Q: The target is a flavin reductase like domain-containing protein from unclassified Candidatus Omnitrophota, and the binder is a 65-residue minibinder.

Target sequence: MLNEETKKKILRQIPYGLYVIGVKDKDTTHAFTASWLSQCSLKPPRVMLGVRHGTHSLDLLKNGKVFSVNFVSKESKKIIEQFFKHTPASGNRFGDLGYTIKKTGAPVLDAAAHYIECEVKNIVDAGDHSIVIGEVVAAEILKDVAPLVMGDTPWHYGG

Starting binder: MPKYLVLEEQDLQGGGPSIDDADEIYYNLDRMDDEDFESLAELLADLRADPDRYRVRARFADSLR

Folding the sequences together gives this model.
């Protein structure tokens, strides 16, 4: 039998990143904080993103088929925290955080240290999450700094 | 002795307000500085100010989990 405490402890040791994911369909621009991201192909360059079922975020990914991955500096932990609550887009902003449309239509945070933009190629049911597979179609380093990761924070999710 | 504060929140209008739209975030109390506590307090106040949107609970959790 799987030991619940051991399972949680081990799964929380995975070295997760922290990202703000920008998404859009024809009617809605949205962003959310994510940690379940990894590269899954070199050629073509692709990432996989875990997204919880029953969320507005997943619906927008299914309909709009684009997303941005916004990396933040270690000094910009507040940007990640902004999306711990609902933060609707208004004009070109999420609250006090500005965004810009670049290649795909997905919102790219003006304050990102780095970003990629992706086109959704597949969505795979994985249980209580789906894996969204995105092909990288744009990438830019805006600040030459190491990005914030979960291990830089007191936060834990998952397990 | 508790090692974590667990923030449980439900967005009643859809889309979880946590990491990966999840219902729970664990805060390791031994790794929080004053700014981290201030940010958590602001978040709790914001969520509790909108009870028609959010159902919020906070609890302590042991490292035994």
């Amino acid at each position: 039998m799987l030991n619940e405490e051991t399972k949680k402890k081990i799964l929380r040791q995975i070295p997760y990143g922290l990202y703000v994911i920008g998404v859009k369909d024809k009617d809605t621009t949205h962003a959310f904080t994510a940690s379940w991201l990894s590269q899954c192909s070199l050629k073509p360059p692709r990432v996989m993103l875990g997204v919880r079922h029953g969320t507005h975020s997943l619906d927008l990914l299914k309909n709009g088929k684009v997303f941005s991955v916004n990396f933040v500096s270690k000094e910009s932990k507040k940007i990640i925290e902004q999306f711990f609550k609902h933060t609707p887009a208004s004009g070109n902003r999420f609250g006090d955080l500005g965004y810009t449309i670049k290649k795909t239509g997905a919102p790219v945070l003006d304050a990102a240290a780095h970003y990629i933009e992706c086109e959704v190629k597949n969505i795979v049911d994985a249980g209580d999450h789906s894996i969204v597979i995105g092909e990288v179609v744009a990438a830019e380093i805006l600040k030459d700094v190491a990005p914030l990761v979960m291990g830089d924070t007191p936060w834990h999710y998952g397990g | 002795m508790p090692k974590y504060l667990v923030l449980e929140e439900q967005d009643l209008q859809g889309g979880g307000p946590s990491i990966d739209d999840a219902d729970e975030i664990y805060y390791n109390l031994d790794r929080m500085d004053d700014e981290d506590f201030e940010s958590l307090a602001e978040l709790l106040a914001d969520l509790r100010a909108d009870p028609d949107r959010y159902r919020v609970r906070a609890r302590f959790a042991d490292s035994l989990r």

Where do they meet?

A: A binder loop lies across target Thr33 to Trp36, the second strand pairs with target Pro154 and His156, and the helix faces target Lys77 to Lys85. All structures and binding effects here are computed, not measured.

Q: What happens with Asn28Gln and Leu43Val in the binder?

A: They are predicted to impair binding greatly, leaving no reliable pose. Asn28 pairs its backbone with target Pro154, and Leu43 rests on target Phe84 and Lys85. Shorter valine may not reach, though either substitution could be responsible.

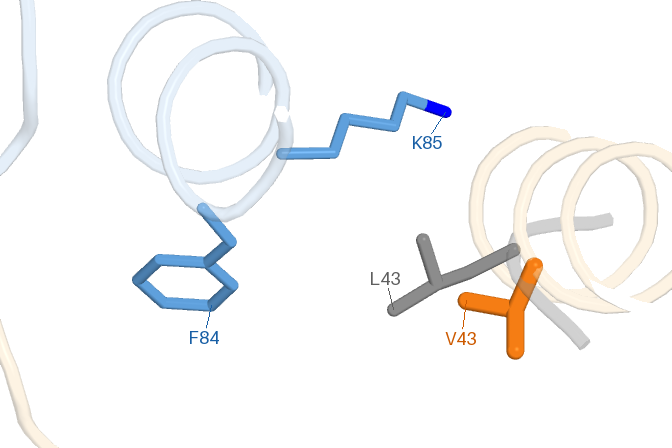
Leu43Val near target Phe84 and Lys85, with the old side chain gray, the new one orange and target residues blue. Each close-up shows one of several predicted models, with close polar atoms joined by dashes; only those that persist from model to model count as bonds in the text.

Q: And Ala22Gly with Leu43Tyr?

A: Predicted binding is essentially unchanged, so the start remains the running best. Gly22 gives up alanine's contact with target Tyr157, while Tyr43 keeps target Phe84 but loses Lys85. The helix apparently has room for a ring here.

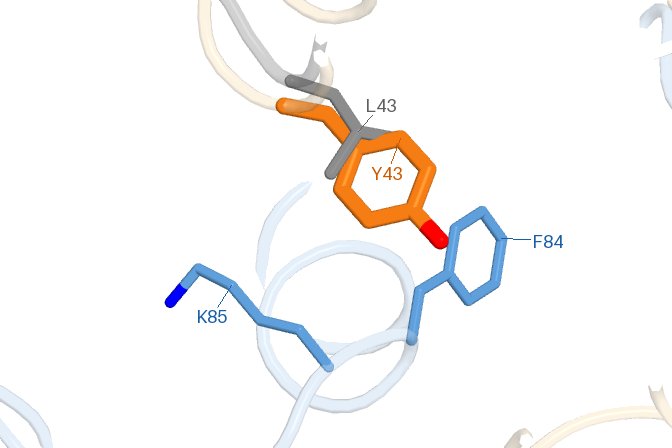
Leu43Tyr beside target Phe84 and Lys85.

Q: What about Ile19Gln, Ile25His, Arg53Ser and Tyr54Asp?

A: This candidate is predicted to impair binding severely, and its placement is uncertain. Both isoleucines cover target Phe84, with Ile19 also reaching Met150 and Tyr157, so polar replacements plausibly suit that greasy patch poorly. The side chains that hydrogen-bond to target His86 go too.

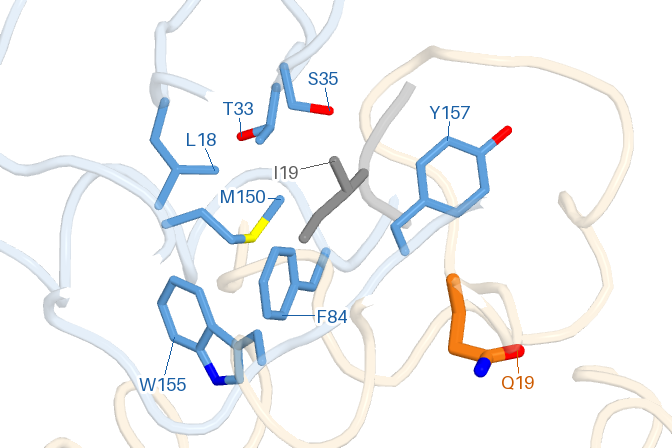
Ile19Gln overlaid on the earlier pose, near target Phe84, Met150 and Tyr157.

Q: How do Asn28Ile and Arg31Tyr fare?

A: They are predicted to impair binding sharply, with no dependable pose. Both original residues lie against target Pro154. Arg31 also hydrogen-bonds to the backbone of target Gly151 and Thr153, which rigid tyrosine may be unable to copy.

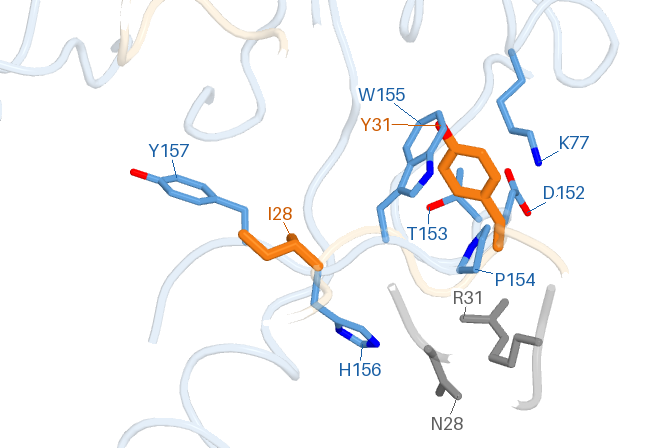
Arg31Tyr and Asn28Ile overlaid on the earlier pose, near target Thr153 and Pro154.

Q: What of Tyr27Arg and Tyr54Gly?

A: Binding is predicted to be much impaired, and no clear pose emerges. The pair removes the ring against target Trp155 and a hydrogen bond to target His86's backbone. Glycine may also loosen the third strand.

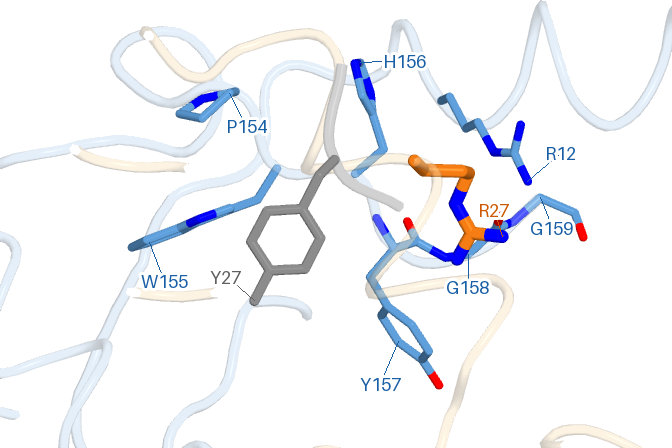
Tyr27Arg overlaid on the earlier pose, near target Trp155 and His156.

Q: And Asn28Thr, Met32Lys, Ser39Glu and Leu64Arg?

A: Together they are predicted to impair binding greatly, without a settled pose. Asn28 and Met32 flank target Pro154, Ser39 hydrogen-bonds to target Lys78, and Leu64 has no stable contact. Glu39 might repel target Glu81, but nothing isolates that effect.

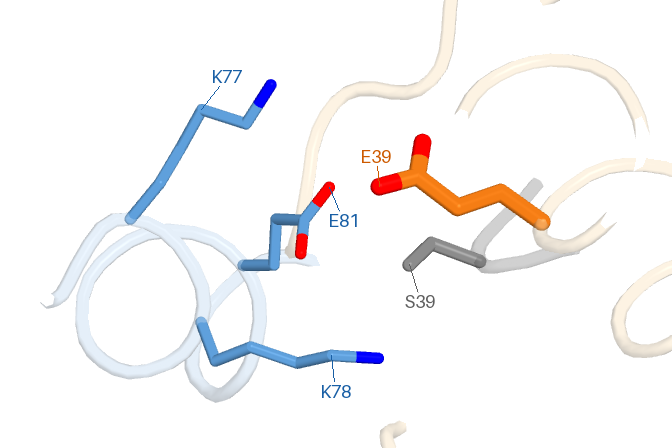
Ser39Glu overlaid on the earlier pose, near target Lys77, Lys78 and Glu81.

Q: What do Pro17Phe, Ser18Gly, Ile25Val and Arg31Lys do?

A: They are predicted to improve binding and become the running best. Gly18 gains a backbone hydrogen bond with target Phe84, perhaps through added flexibility, and Ile19 picks up target Leu18 and Ala34. Lys31 keeps arginine's contacts. Phe17 only grazes target Phe84 and Val25 slips off it, so the credit belongs to the set.

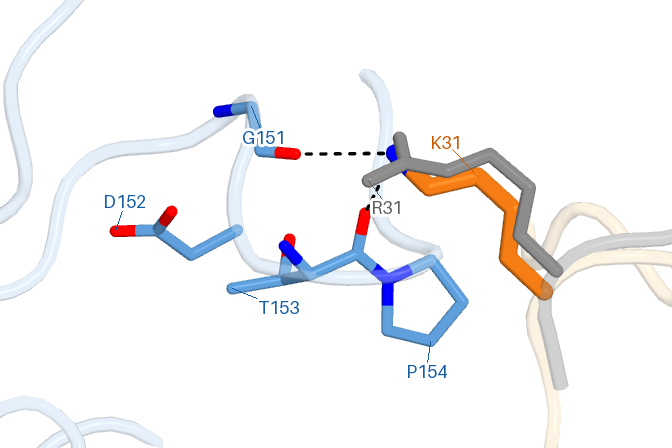
Arg31Lys beside target Gly151, Thr153 and Pro154.

Q: What about Tyr27Ala and Asp36Ile?

A: The pair is predicted to impair binding heavily, leaving the pose unresolved. Alanine cannot cover target Trp155 as a ring does, and isoleucine cannot form Asp36's salt bridge with target Lys77.

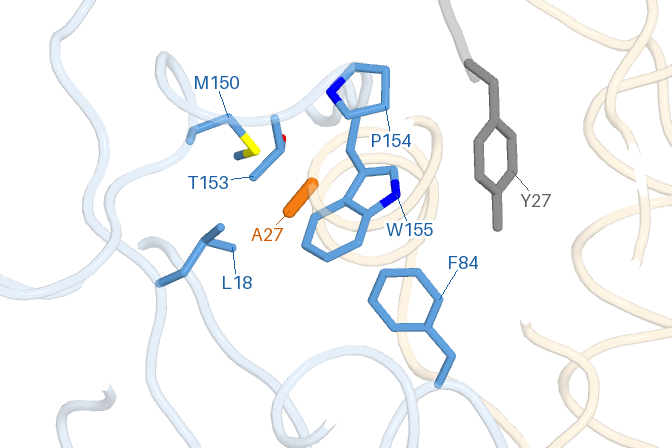
Tyr27Ala overlaid on the earlier pose, near target Phe84 and Trp155.

Q: And Phe17Ile with Leu47His?

A: These are predicted to impair binding. Both new residues rest more firmly on target Lys85, yet Ile19 loses target Leu18 and Ala34, and Asp20 loses its hydrogen bond to target Tyr157. The local gains may come at the expense of the loop's fit.

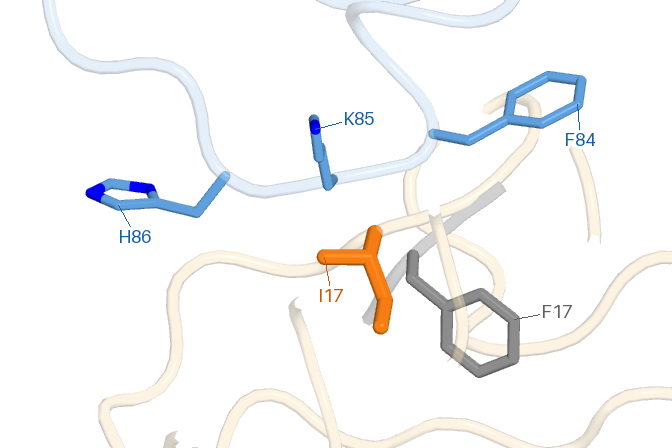
Phe17Ile beside target Phe84, Lys85 and His86.

Q: How about Tyr27Phe, Glu42Ala, Asp46Met and Leu47Lys?

A: The candidate is predicted to impair binding markedly and has no trustworthy pose. Tyr27, against target Trp155, loses its hydroxyl. The helix trades two acids and a leucine for a more positive face, which probably suits target Lys78 and Lys85 poorly and removes the salt bridge to the latter.

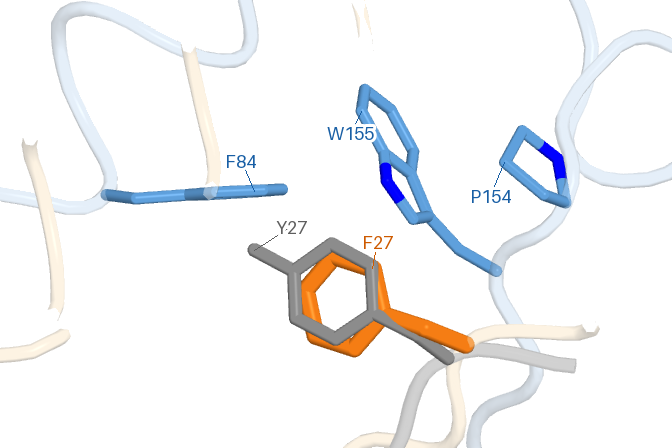
Tyr27Phe beside target Phe84, Pro154 and Trp155.

Q: What happens with Asp20Glu, Asp36Gln, Ser39Ala and Arg53Lys?

A: Binding is predicted to be strongly impaired, with the placement in doubt. Asp20, hydrogen-bonded to target Arg52, His129 and Tyr157, is lengthened. The charge pairing with target Lys77 and the hydroxyl bonding to target Glu81 disappear, and the contact with target His86 may shift.

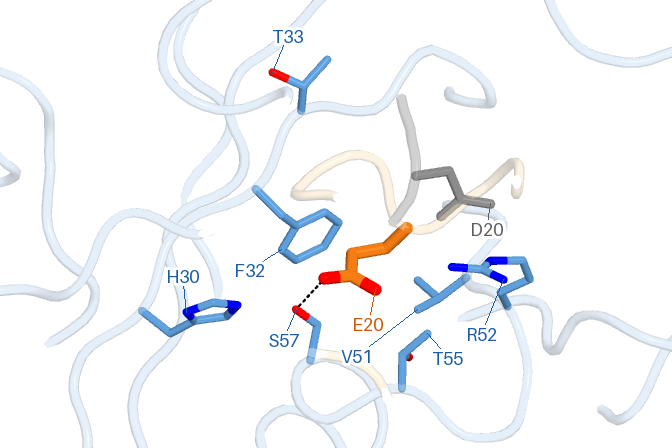
Asp20Glu beside target Thr33, Val51 and Arg52.

Q: And Asp21Gly with Arg65Asp?

A: They are predicted to improve binding and join the running best. Gly21 keeps a backbone hydrogen bond to target Arg52 but drops one to target Ser57, while Phe17 settles onto target Phe84 and Lys85. Asp65 only brushes target Arg12. A freer loop or better charge matching could help, though the mixed contact changes do not settle which.

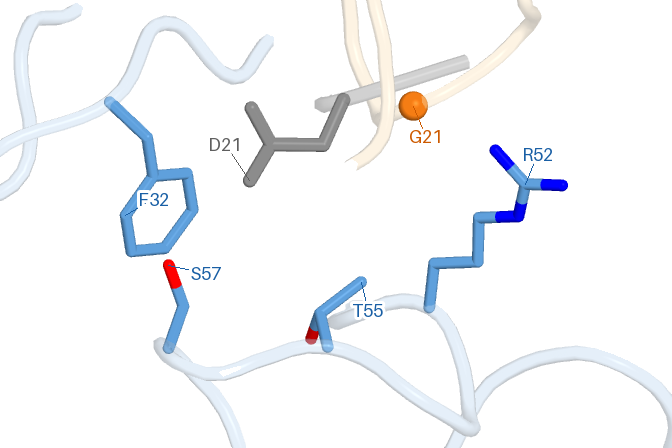
Asp21Gly beside target Arg52, Thr55 and Ser57.

Q: What of Glu9Ala and Asn28Asp?

A: The pair is predicted to improve binding greatly and is carried forward. The contacts do not explain it: position 9 has no lasting target contact before or after, and Asp28 meets target Pro154 just as asparagine does.

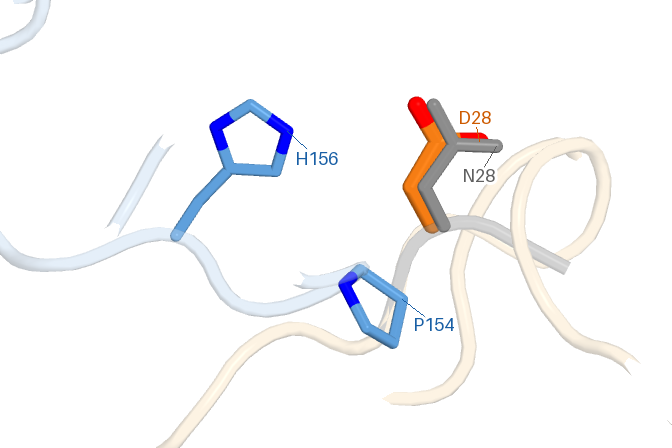
Asn28Asp beside target Pro154 and His156.

Q: How do Gly18Leu, Met32Tyr, Asp36Tyr and Tyr54Ser fare?

A: They are predicted to impair binding severely, and no credible pose remains. Larger side chains may crowd target Phe84 and Pro154. The acid facing target Lys77 is gone, and serine is probably too short to reach target His86.

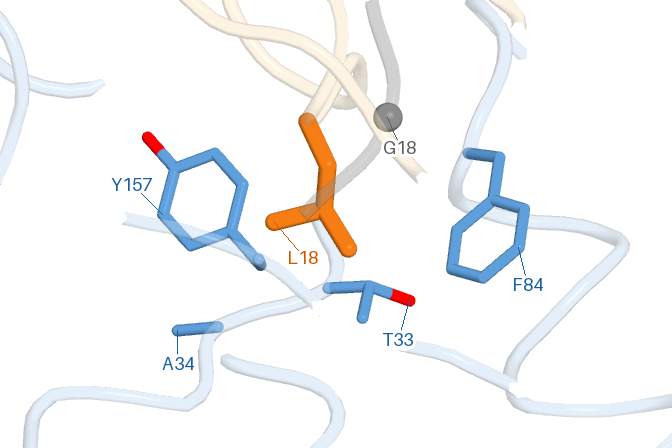
Gly18Leu beside target Thr33, Phe84 and Tyr157.

Q: And Asp20Glu with Asp65Tyr?

A: These are predicted to impair binding. Glu20 still bonds to the backbone of target Ser35 and Trp36 but loses aspartate's hydrogen bonds to their side chains, suggesting that it is too long. Tyr65 leans on target Glu4 and Lys8 in place of a backbone hydrogen bond to Lys8.

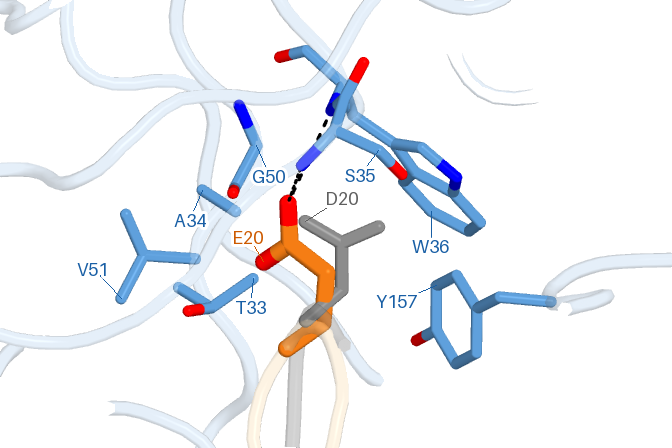
Asp20Glu beside target Ser35, Trp36 and Tyr157.

Q: What about Tyr27Phe, Leu43Ile, Arg53Ala and Leu64Ala?

A: This set is predicted to impair binding greatly. Phe27 keeps target Trp155 but lacks the hydroxyl that bonds to target Glu81 in the running best, and Ile43 swaps target Lys85 for Phe84. Ala53 lets go of target His86, and Ala64 of target Arg12 and His156. The losses probably add up.

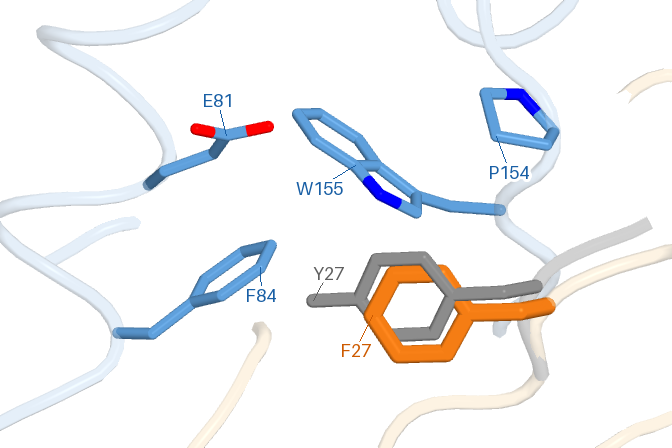
Tyr27Phe beside target Glu81, Phe84 and Trp155.

Q: What do Gln13Asp and Gly18Arg do?

A: Binding is predicted to be much impaired. Position 13 stays clear of the target. Arg18 keeps the backbone bond to target Phe84 and adds packing there, but Val25 loses that ring, Ile19 loses target Leu18, and Asp20 loses a hydrogen bond to target Trp36. The bulk may displace its neighbors.

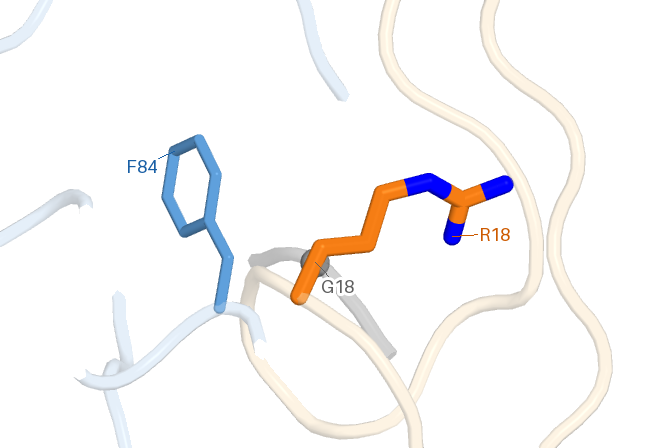
Gly18Arg beside target Phe84.

Q: And Asp20Ala with Val25Ile?

A: They are predicted to impair binding sharply. Ile25 touches target Phe84 and Trp155 as valine does, whereas Ala20 forfeits every hydrogen bond to target Ser35 and Trp36. The missing carboxylate is the likelier cause.

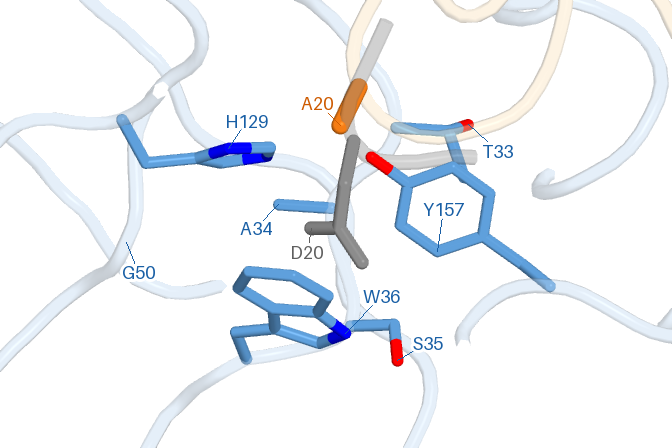
Asp20Ala beside target Ser35, Trp36 and His129.

Q: Which design is best overall?

A: The one carrying Glu9Ala, Pro17Phe, Ser18Gly, Asp21Gly, Ile25Val, Asn28Asp, Arg31Lys and Arg65Asp. It is predicted to improve binding greatly over the start, with a confidently modelled interface.

Final binder: MPKYLVLEAQDLQGGGFGIDGADEVYYDLDKMDDEDFESLAELLADLRADPDRYRVRARFADSLD

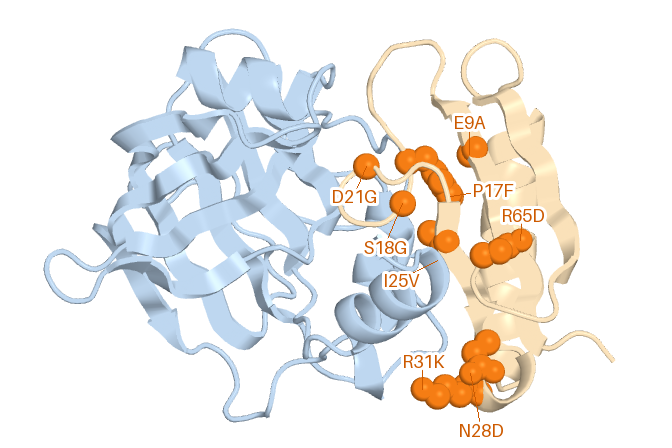
The final complex, with the target pale blue, the binder pale orange and side chains differing from the start as orange spheres.

Q: What does this target want from a binder?

A: The predictions favor a loop with glycines at binder positions 18 and 21, hydrophobic Ile19 against target Phe84, Met150 and Tyr157, and a short acid, Asp20, bonded to target Ser35 and Trp36. Along the strand, they favor backbone pairing through Tyr26 and Asp28, with Tyr27 offering its ring to target Trp155 and its hydroxyl to target Glu81. Binder Asp23, Asp36 and Glu42 complement target Arg52, Lys77 and Lys78, while binder Arg53 and Tyr54 hydrogen-bond to target His86.

They disfavor bulk at binder position 18, a polar residue at 19, lengthening or trimming Asp20, replacing Tyr27, and stripping acids from the helix. Since every candidate combines substitutions, each single-position preference remains an inference.